# Design review: a minibinder against a DUF3168 domain-containing protein

The site on this DUF3168 domain-containing protein posed a mixed chemical problem. An exposed nonpolar stretch, rich in proline and branched side chains, lay beside a polar strand bearing glutamine and arginine. A binder had to cover the first while providing partners for any charges and hydrogen-bonding groups that it shielded from water on the second.

Target sequence: MDMFKITTEVRALLLDNPNIVSLIEDKIFPVIAPESTEGDFITYQRDGYKQVYTKYGVADQIPYVNVVAVSDDYNRNQELAVLIYDTLSGDFRNPDIHIQLEDSTEDFIDGKFIQILQFSIQQK

Starting design, a 91-residue minibinder: MKKVLEALKEYLKKLAKEDPERKEVYEEAIKLLEEIFKQGLKSDEQYYIPLDFSEKVGIDVGLNPTKKGIYVALQVFDGEKIIGQLKEYVN

Modelled complex:
Amino acid sequence: MDMFKITTEVRALLLDNPNIVSLIEDKIFPVIAPESTEGDFITYQRDGYKQVYTKYGVADQIPYVNVVAVSDDYNRNQELAVLIYDTLSGDFRNPDIHIQLEDSTEDFIDGKFIQILQFSIQQK
Amino acid sequence: MKKVLEALKEYLKKLAKEDPERKEVYEEAIKLLEEIFKQGLKSDEQYYIPLDFSEKVGIDVGLNPTKKGIYVALQVFDGEKIIGQLKEYVN
Repeated sequence: MDMFKITTEVRALLLDNPNIVSLIEDKIFPVIAPESTEGDFITYQRDGYKQVYTKYGVADQIPYVNVVAVSDDYNRNQELAVLIYDTLSGDFRNPDIHIQLEDSTEDFIDGKFIQILQFSIQQK
Repeated sequence: MKKVLEALKEYLKKLAKEDPERKEVYEEAIKLLEEIFKQGLKSDEQYYIPLDFSEKVGIDVGLNPTKKGIYVALQVFDGEKIIGQLKEYVN
């Protein structure tokens, strides 16, 4: 599965949710958000490769993507994180993929509340 | 977009000197970015360019247009560790 297409699909799914767009418009940035960014935003980035190993060698390669909600308000940050989870979790068609939340971490850095959601993405 | 490519190349050349054990990675990344930029990237569009070199070594490039220029983000990672990073506006 091509990581470039996977991350493009993740961004597209988020933009298709009007509740996300109403909170942050199109402020969904790859890798690192521009320093000048105002208000709440989302970043997304692959979490490297994780290979599934068996006693017979490498069985599968599962891409992981971190989707990060950033806000200066705790309640808005939680609302945004819930929307990300609801938007991305599940089975999708064209492409046929399954996206599952694997981990979630909360932090507070430089006056910002941060929710880091790690998703696995499997092509069916 | 020439200036964005040159900023990326300049940083990768710096990494090749500072981290010679991965010199071939940085040199190949330069070649790949040159090829990608030849295809015509638009200065008003956002791009995510993930580059892979081995099971654990990769480079992520993010390009975000802003009023202050294109915000260029580049990260080199080895597994879960970020071992190099560039963040700057390029006009």

All structures and binding changes described here came from computational prediction, and none was measured in the lab. Target residues are always identified as such; all others belong to the binder.

The starting design presented a four-stranded sheet. Y48 lay against target T7, P30, V31, Y44 and Q45, while D52 and D60 formed salt bridges with target R46. N64, Y71 and K87 were among the residues covering the target segment from F29 to E35. Each candidate was made from the best design so far, called the parent, and compared with it.

## Q46Y

The replacement Q46Y was predicted to leave binding about the same. Q46, in a loop, had hydrogen-bonded to target R11 and the backbone of target I28. Tyrosine gave up those bonds and rested against target R11, F29 and P30. Elsewhere, N64 gained contact with target P30, while E55 and Y89 lost hydrogen bonding. Gains and losses may have cancelled, and the parent was retained.

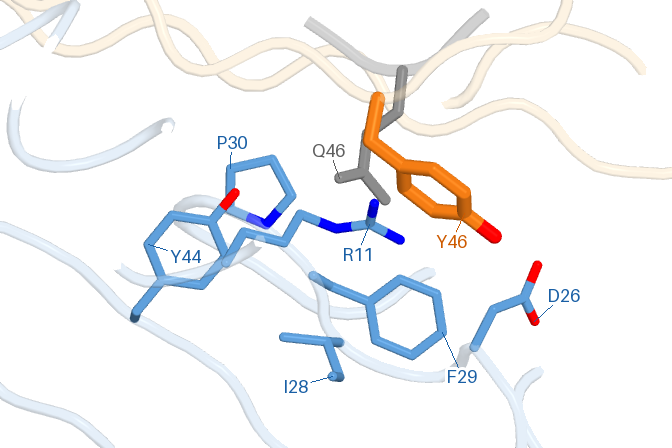
Q46Y, with the old side chain in gray, the new one in orange, and target residues including R11, I28, F29 and P30 in blue. These views use one predicted model apiece and draw its polar contacts as dashes; the text counts only contacts that most of the models share.

## Q46I

Isoleucine at the same position was predicted to boost binding. It also surrendered glutamine's hydrogen bonds, touching only target P30, and N64 again moved against that proline. The polar contacts therefore seemed dispensable, and a compact nonpolar side chain may have suited the proline ring better than a bulky aromatic one. Q46I was carried forward.

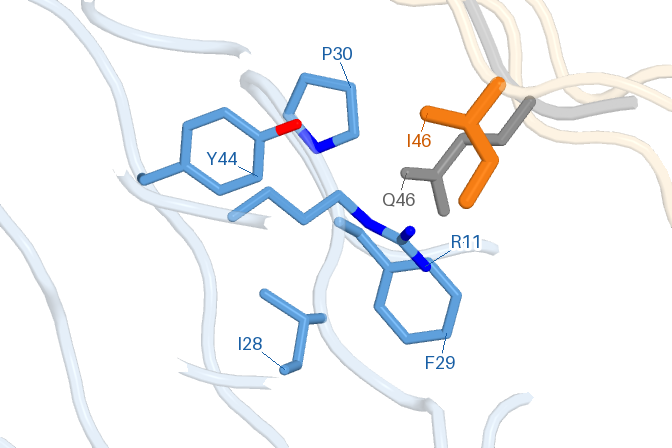
Q46I beside target R11, I28, F29 and P30.

## K87Q

K87Q, on the fourth strand, made no appreciable difference to predicted binding. Glutamine leaned on target I32 as lysine had, although F77 lost contact with target Q45. The contact at position 87 probably used the side chain's methylene groups more than its charge. Lysine stayed.

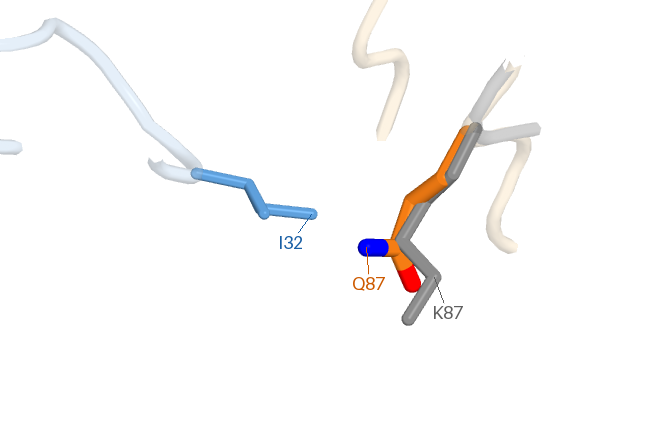
K87Q next to target I32.

## P50Q

A predicted boost in binding followed P50Q, on the first strand. Proline had lain against target M3, F4 and R46. Glutamine let go of target F4, kept the other contacts and added a hydrogen bond to target T7, which proline's side chain could not make. That bond may have outweighed the loss of N64's contact with target P30 and F77's with target Q45. Glutamine also generally fits a strand better than proline. This candidate became the parent.

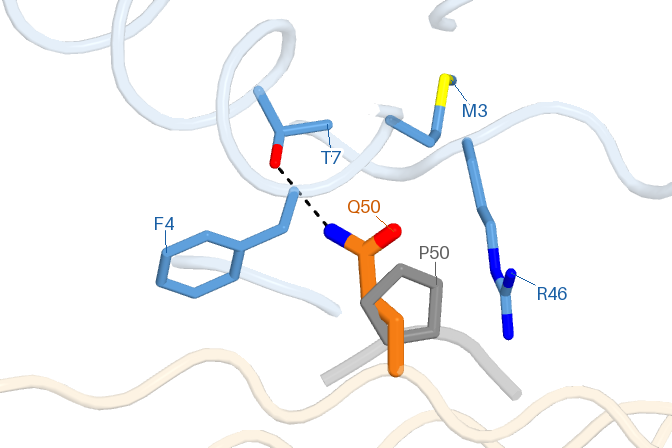
P50Q among target M3, F4, T7 and R46.

## D52E

Predicted binding held steady with D52E. The longer acid on the first strand preserved the salt bridge to target R46 but no longer touched or hydrogen-bonded to target Y49, suggesting that the tyrosine contact contributed little. The replacement was not adopted.

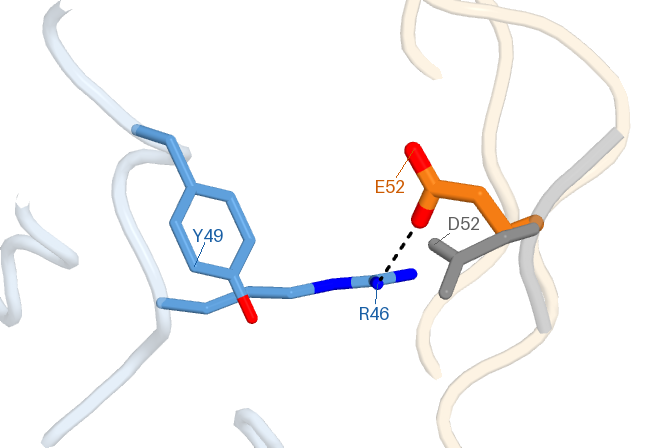
D52E with target R46 and Y49.

## K56Y

The loop replacement K56Y was also neutral for predicted binding. Lysine had only grazed target Y49, and tyrosine did no more, so the new aromatic ring apparently found little surface to cover. The parent was unchanged.

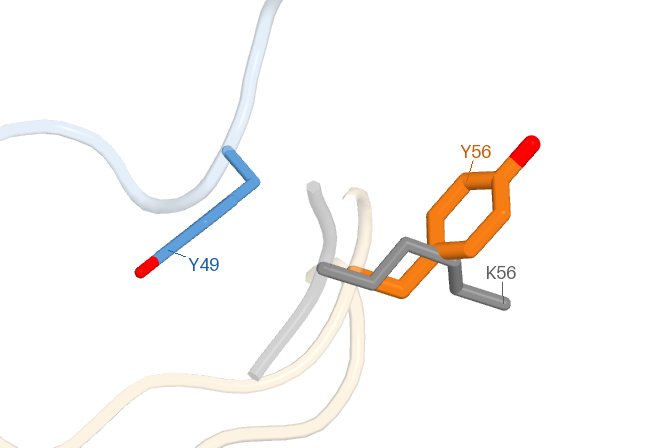
K56Y near target Y49.

## S54M

S54M, in the same loop, was predicted neither to boost nor to diminish binding. Serine had been marginally in touch with target Y49, and methionine made no lasting contact with the target. Its extra nonpolar surface seemed to go unused, and serine remained.

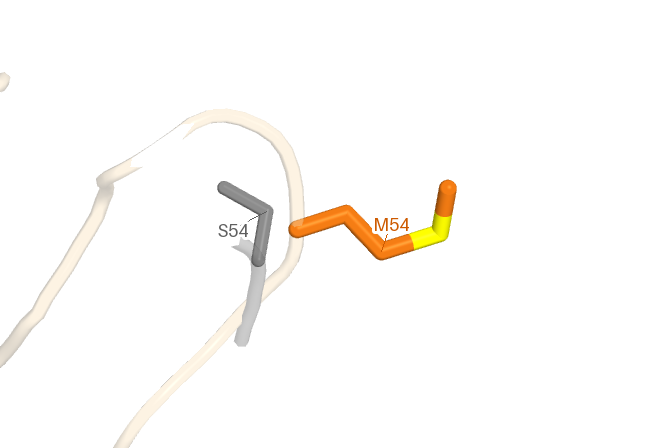
S54M, with no target residue close enough to be drawn.

## Q50E

With Q50E, predicted binding stayed close to the parent's. Glutamate kept the hydrogen bond to target T7, exchanged contact with target M3 for target K5, and formed a salt bridge with target R46. Because D52 and D60 already paired with that arginine, another acid may have had little to add. Glutamine was kept.

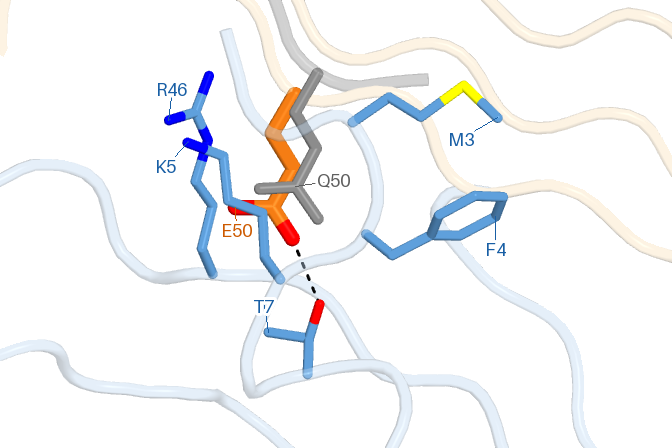
Q50E with target M3, K5, T7 and R46.

## G40E+G58D+G62A

Together, G40E+G58D+G62A were predicted to boost binding. Loop position 40 had no stable target contact before or after. On the second strand, where both glycines had scarcely reached the target, D58 now lay against target R46 and A62 against target P30 and V31. D52 stopped packing against target Y49, as did A73 against target V31.

Alanine's methyl group plausibly filled a small nonpolar gap, and replacing flexible glycines may have steadied the sheet. No candidate isolated these replacements, so the gain belonged to the set. All three passed into the new parent.

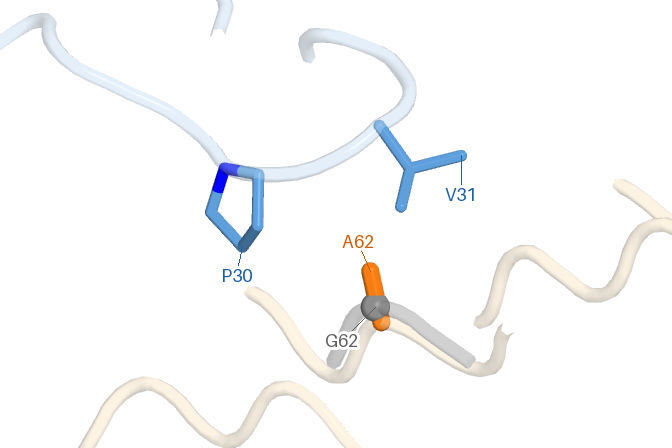
G62A beside target P30 and V31.

## Q50E on the new parent

Repeated in this background, Q50E was predicted to diminish binding sharply. Glutamate again hydrogen-bonded to target T7, paired with target R46 and left target M3, but this time the backbone hydrogen bond between I59 and target R46 disappeared.

The parent now held D58 as well as D52 and D60 around that arginine, so a further carboxylate may have crowded the cluster with like charges. That explanation remained an inference, since the two parents differed at three positions. A replacement tolerated in one background had become costly in another, and it was rejected.

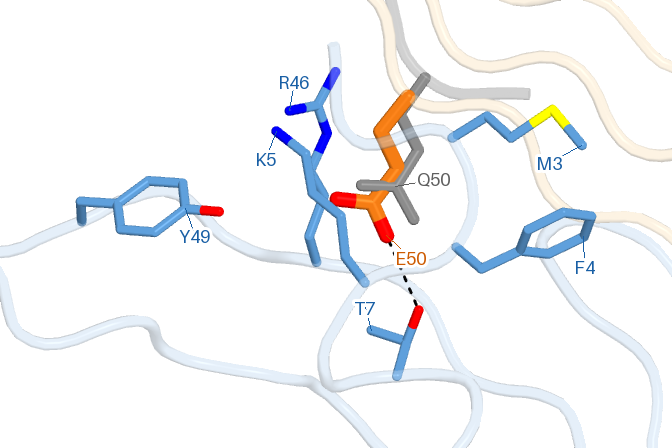
Q50E on the new parent, with target M3, T7, R46 and Y49.

## Y47L

Y47L had little effect on predicted binding. This first-strand tyrosine had only brushed target P30, and leucine made no persistent contact. Q85 picked up a contact with target I32 without evident benefit. The parent stood.

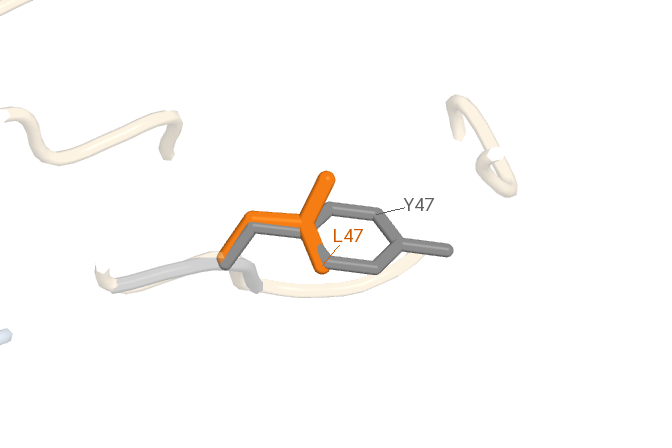
Y47L, with no target residue near enough to appear.

## Y48H+A62L+Y71F

The combination Y48H+A62L+Y71F was predicted to diminish binding greatly, and the candidate could not be placed reliably on the target. In the parent, Y48 had covered a broad patch and hydrogen-bonded to the backbone of target R46, A62 had met target P30 and V31, and Y71 had covered target A33, P34 and E35. Histidine offered less surface and reach, leucine may have been too large, and phenylalanine lacked the hydroxyl. Their effects could not be separated, and none was kept.

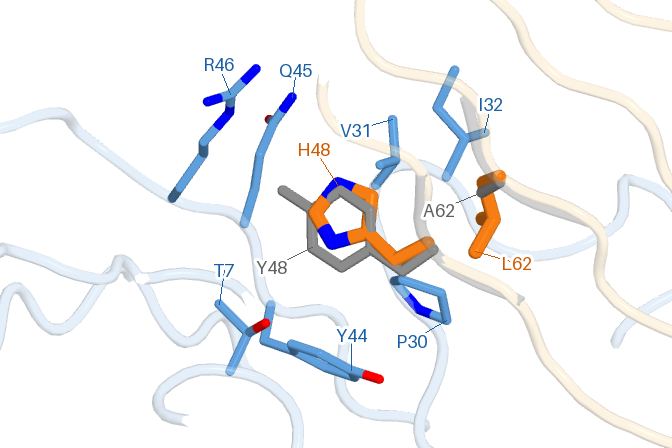
Y48H and A62L laid onto the parent's pose, with target T7, P30, V31, Y44 and R46.

## A62D

On its own, A62D severely diminished predicted binding and left no trustworthy bound arrangement. Alanine's methyl group had sat against target P30 and V31. A carboxylate there would probably have had to shed water without finding a compensating charge, while also needing more room. Alanine was retained.

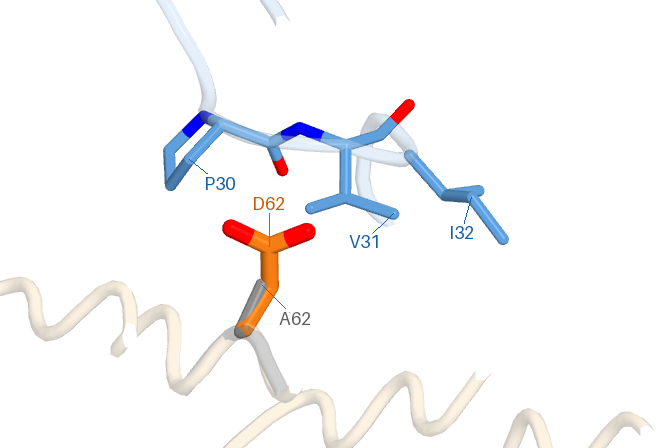
A62D laid onto the parent's pose, beside target P30, V31 and I32.

## Y71W+Q75E+F77Q

Binding was predicted to diminish steeply with Y71W+Q75E+F77Q, all on the third strand. Tryptophan still covered target A33, P34 and E35 and gained a hydrogen bond to the backbone of target I32, while N64 lost its own bond to that backbone. E75 kept the hydrogen bond to target Q45 but came away from target V31. Q77 hardly reached target Q45, where phenylalanine had rested.

Thinner nonpolar contact and an added charge near the acidic cluster were both plausible causes, but no single replacement could be blamed. The candidate was dropped.

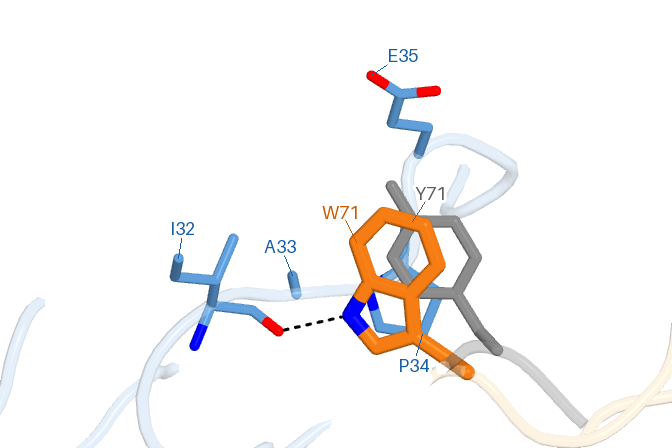
Y71W against target I32, A33, P34 and E35.

## I59W+D60G+Y71N

I59W+D60G+Y71N was likewise predicted to diminish binding by a wide margin, with no dependable model of the complex. Glycine removed the side chain through which D60 had engaged target Q45 and R46. Asparagine removed the ring that had covered target A33, P34 and E35, and tryptophan added bulk where I59 had made a backbone hydrogen bond with target R46. Any of these could have contributed, and the parent was kept.

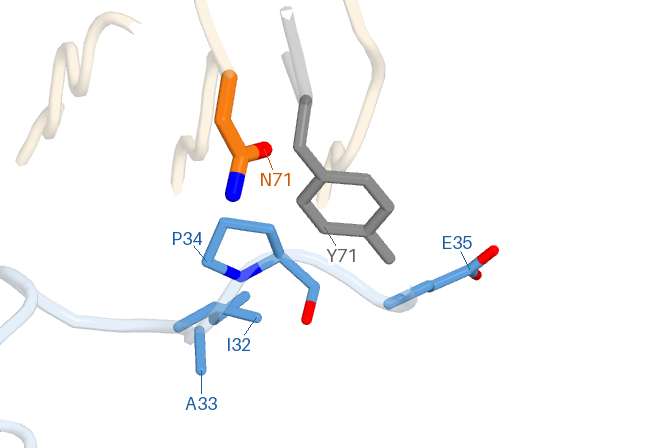
Y71N with target I32, A33, P34 and E35.

## D58Q

D58Q left predicted binding essentially level. Glutamine lay against target R46 just as aspartate had, which suggested that this second-strand contact did not require a negative charge. Aspartate stayed in the parent.

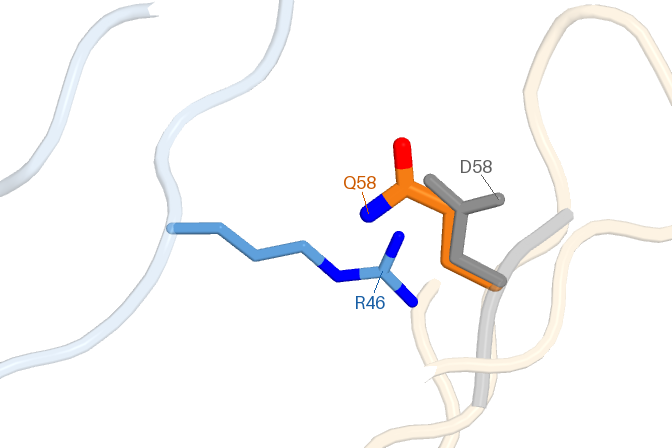
D58Q beside target R46.

## I59W

Taken alone, I59W was predicted to diminish binding. Its backbone hydrogen bond with target R46 survived, but neighbouring D58 lost contact with that arginine, perhaps because the large indole disturbed the strand. The loss was milder than with I59W+D60G+Y71N, implying that one or both of the other replacements had added to the damage there. Isoleucine remained.

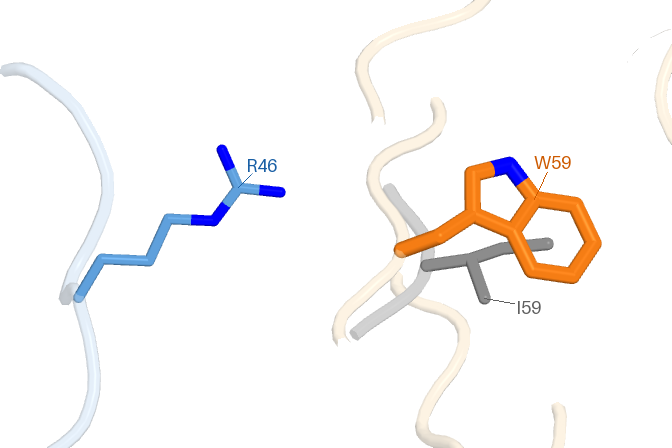
I59W near target R46.

## K87Y

No clear change in predicted binding came from K87Y. Tyrosine maintained the contact with target I32, while A73 lost its contact with that residue and N64 its hydrogen bond to the same residue's backbone. Lysine, glutamine and tyrosine had thus served about equally here, and the replacement was not carried forward.

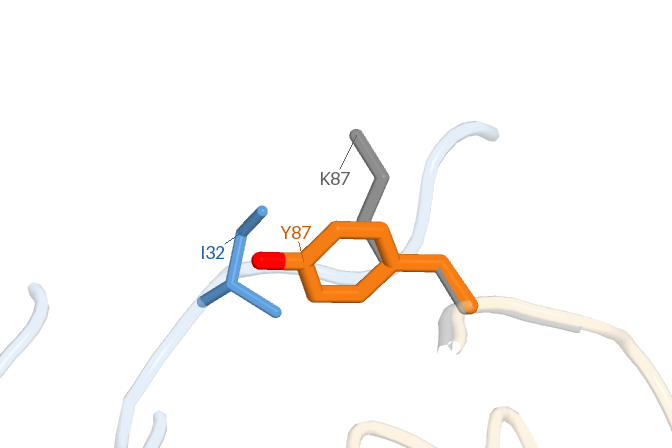
K87Y alongside target I32.

## D60Y

D60Y was predicted to diminish binding drastically, and the binder's position on the target became uncertain. Aspartate had supplied a hydrogen bond to target Q45 and a salt bridge to target R46. Tyrosine removed the charge and put a large ring into that polar junction, so lost pairing, crowding or both could have been responsible. The candidate was discarded.

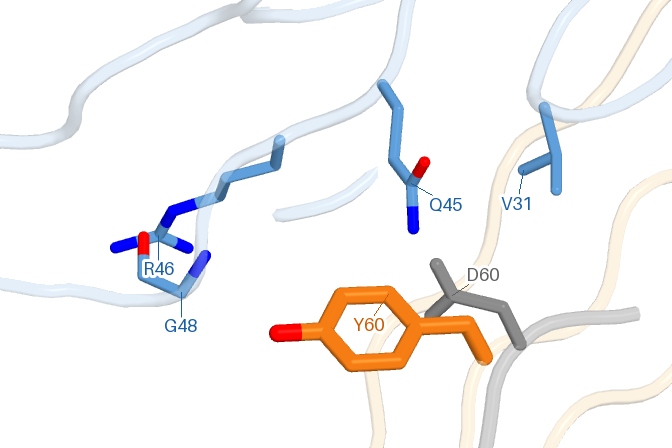
D60Y among target V31, Q45, R46 and G48.

## The final design: G40E+Q46I+P50Q+G58D+G62A

The best design combined Q46I, P50Q and G40E+G58D+G62A. Together they were predicted to boost binding greatly over the start, and the interface was modelled with confidence.

Final sequence: MKKVLEALKEYLKKLAKEDPERKEVYEEAIKLLEEIFKQELKSDEIYYIQLDFSEKVDIDVALNPTKKGIYVALQVFDGEKIIGQLKEYVN

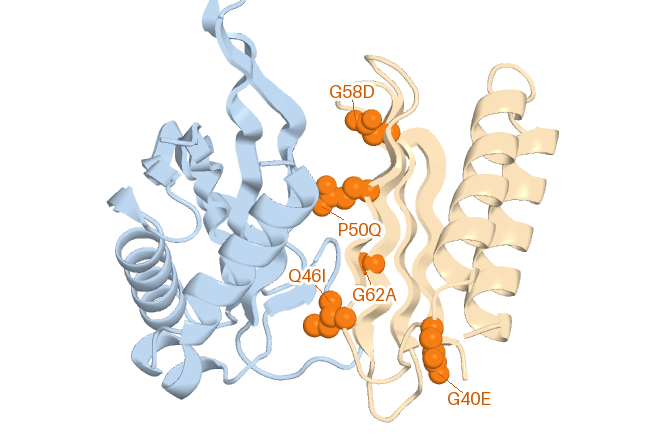
The whole final complex, with the target in pale blue, the binder in pale orange and the side chains that differ from the start as orange spheres.

## What this target wanted from a binder

Around target Q45 and R46, the predictions favored a polar network: aspartate at 60, either acid at 52, and backbone hydrogen bonds from L51 and I59. Position 58 accepted aspartate or glutamine. Glutamine at 50 reached target T7 without adding charge.

Over target P30 and V31, they favored compact nonpolar side chains, with isoleucine at 46 and alanine at 62 beside the broad contact made by Y48. Y71 covered the target loop around P34, while Q75 and F77 met target Q45. Positions 48, 71, 75 and 77 were changed only in combinations, all with large predicted losses, so keeping them was the cautious choice. N64, T66, A73 and Y89 also lined the interface but were never varied.

The predictions argued against an acid at 62, tyrosine at 60, tryptophan at 59, and glutamate at 50 in a design already carrying D52, D58 and D60. Positions 47, 54, 56 and 87 tolerated the replacements tried but offered no predicted gain.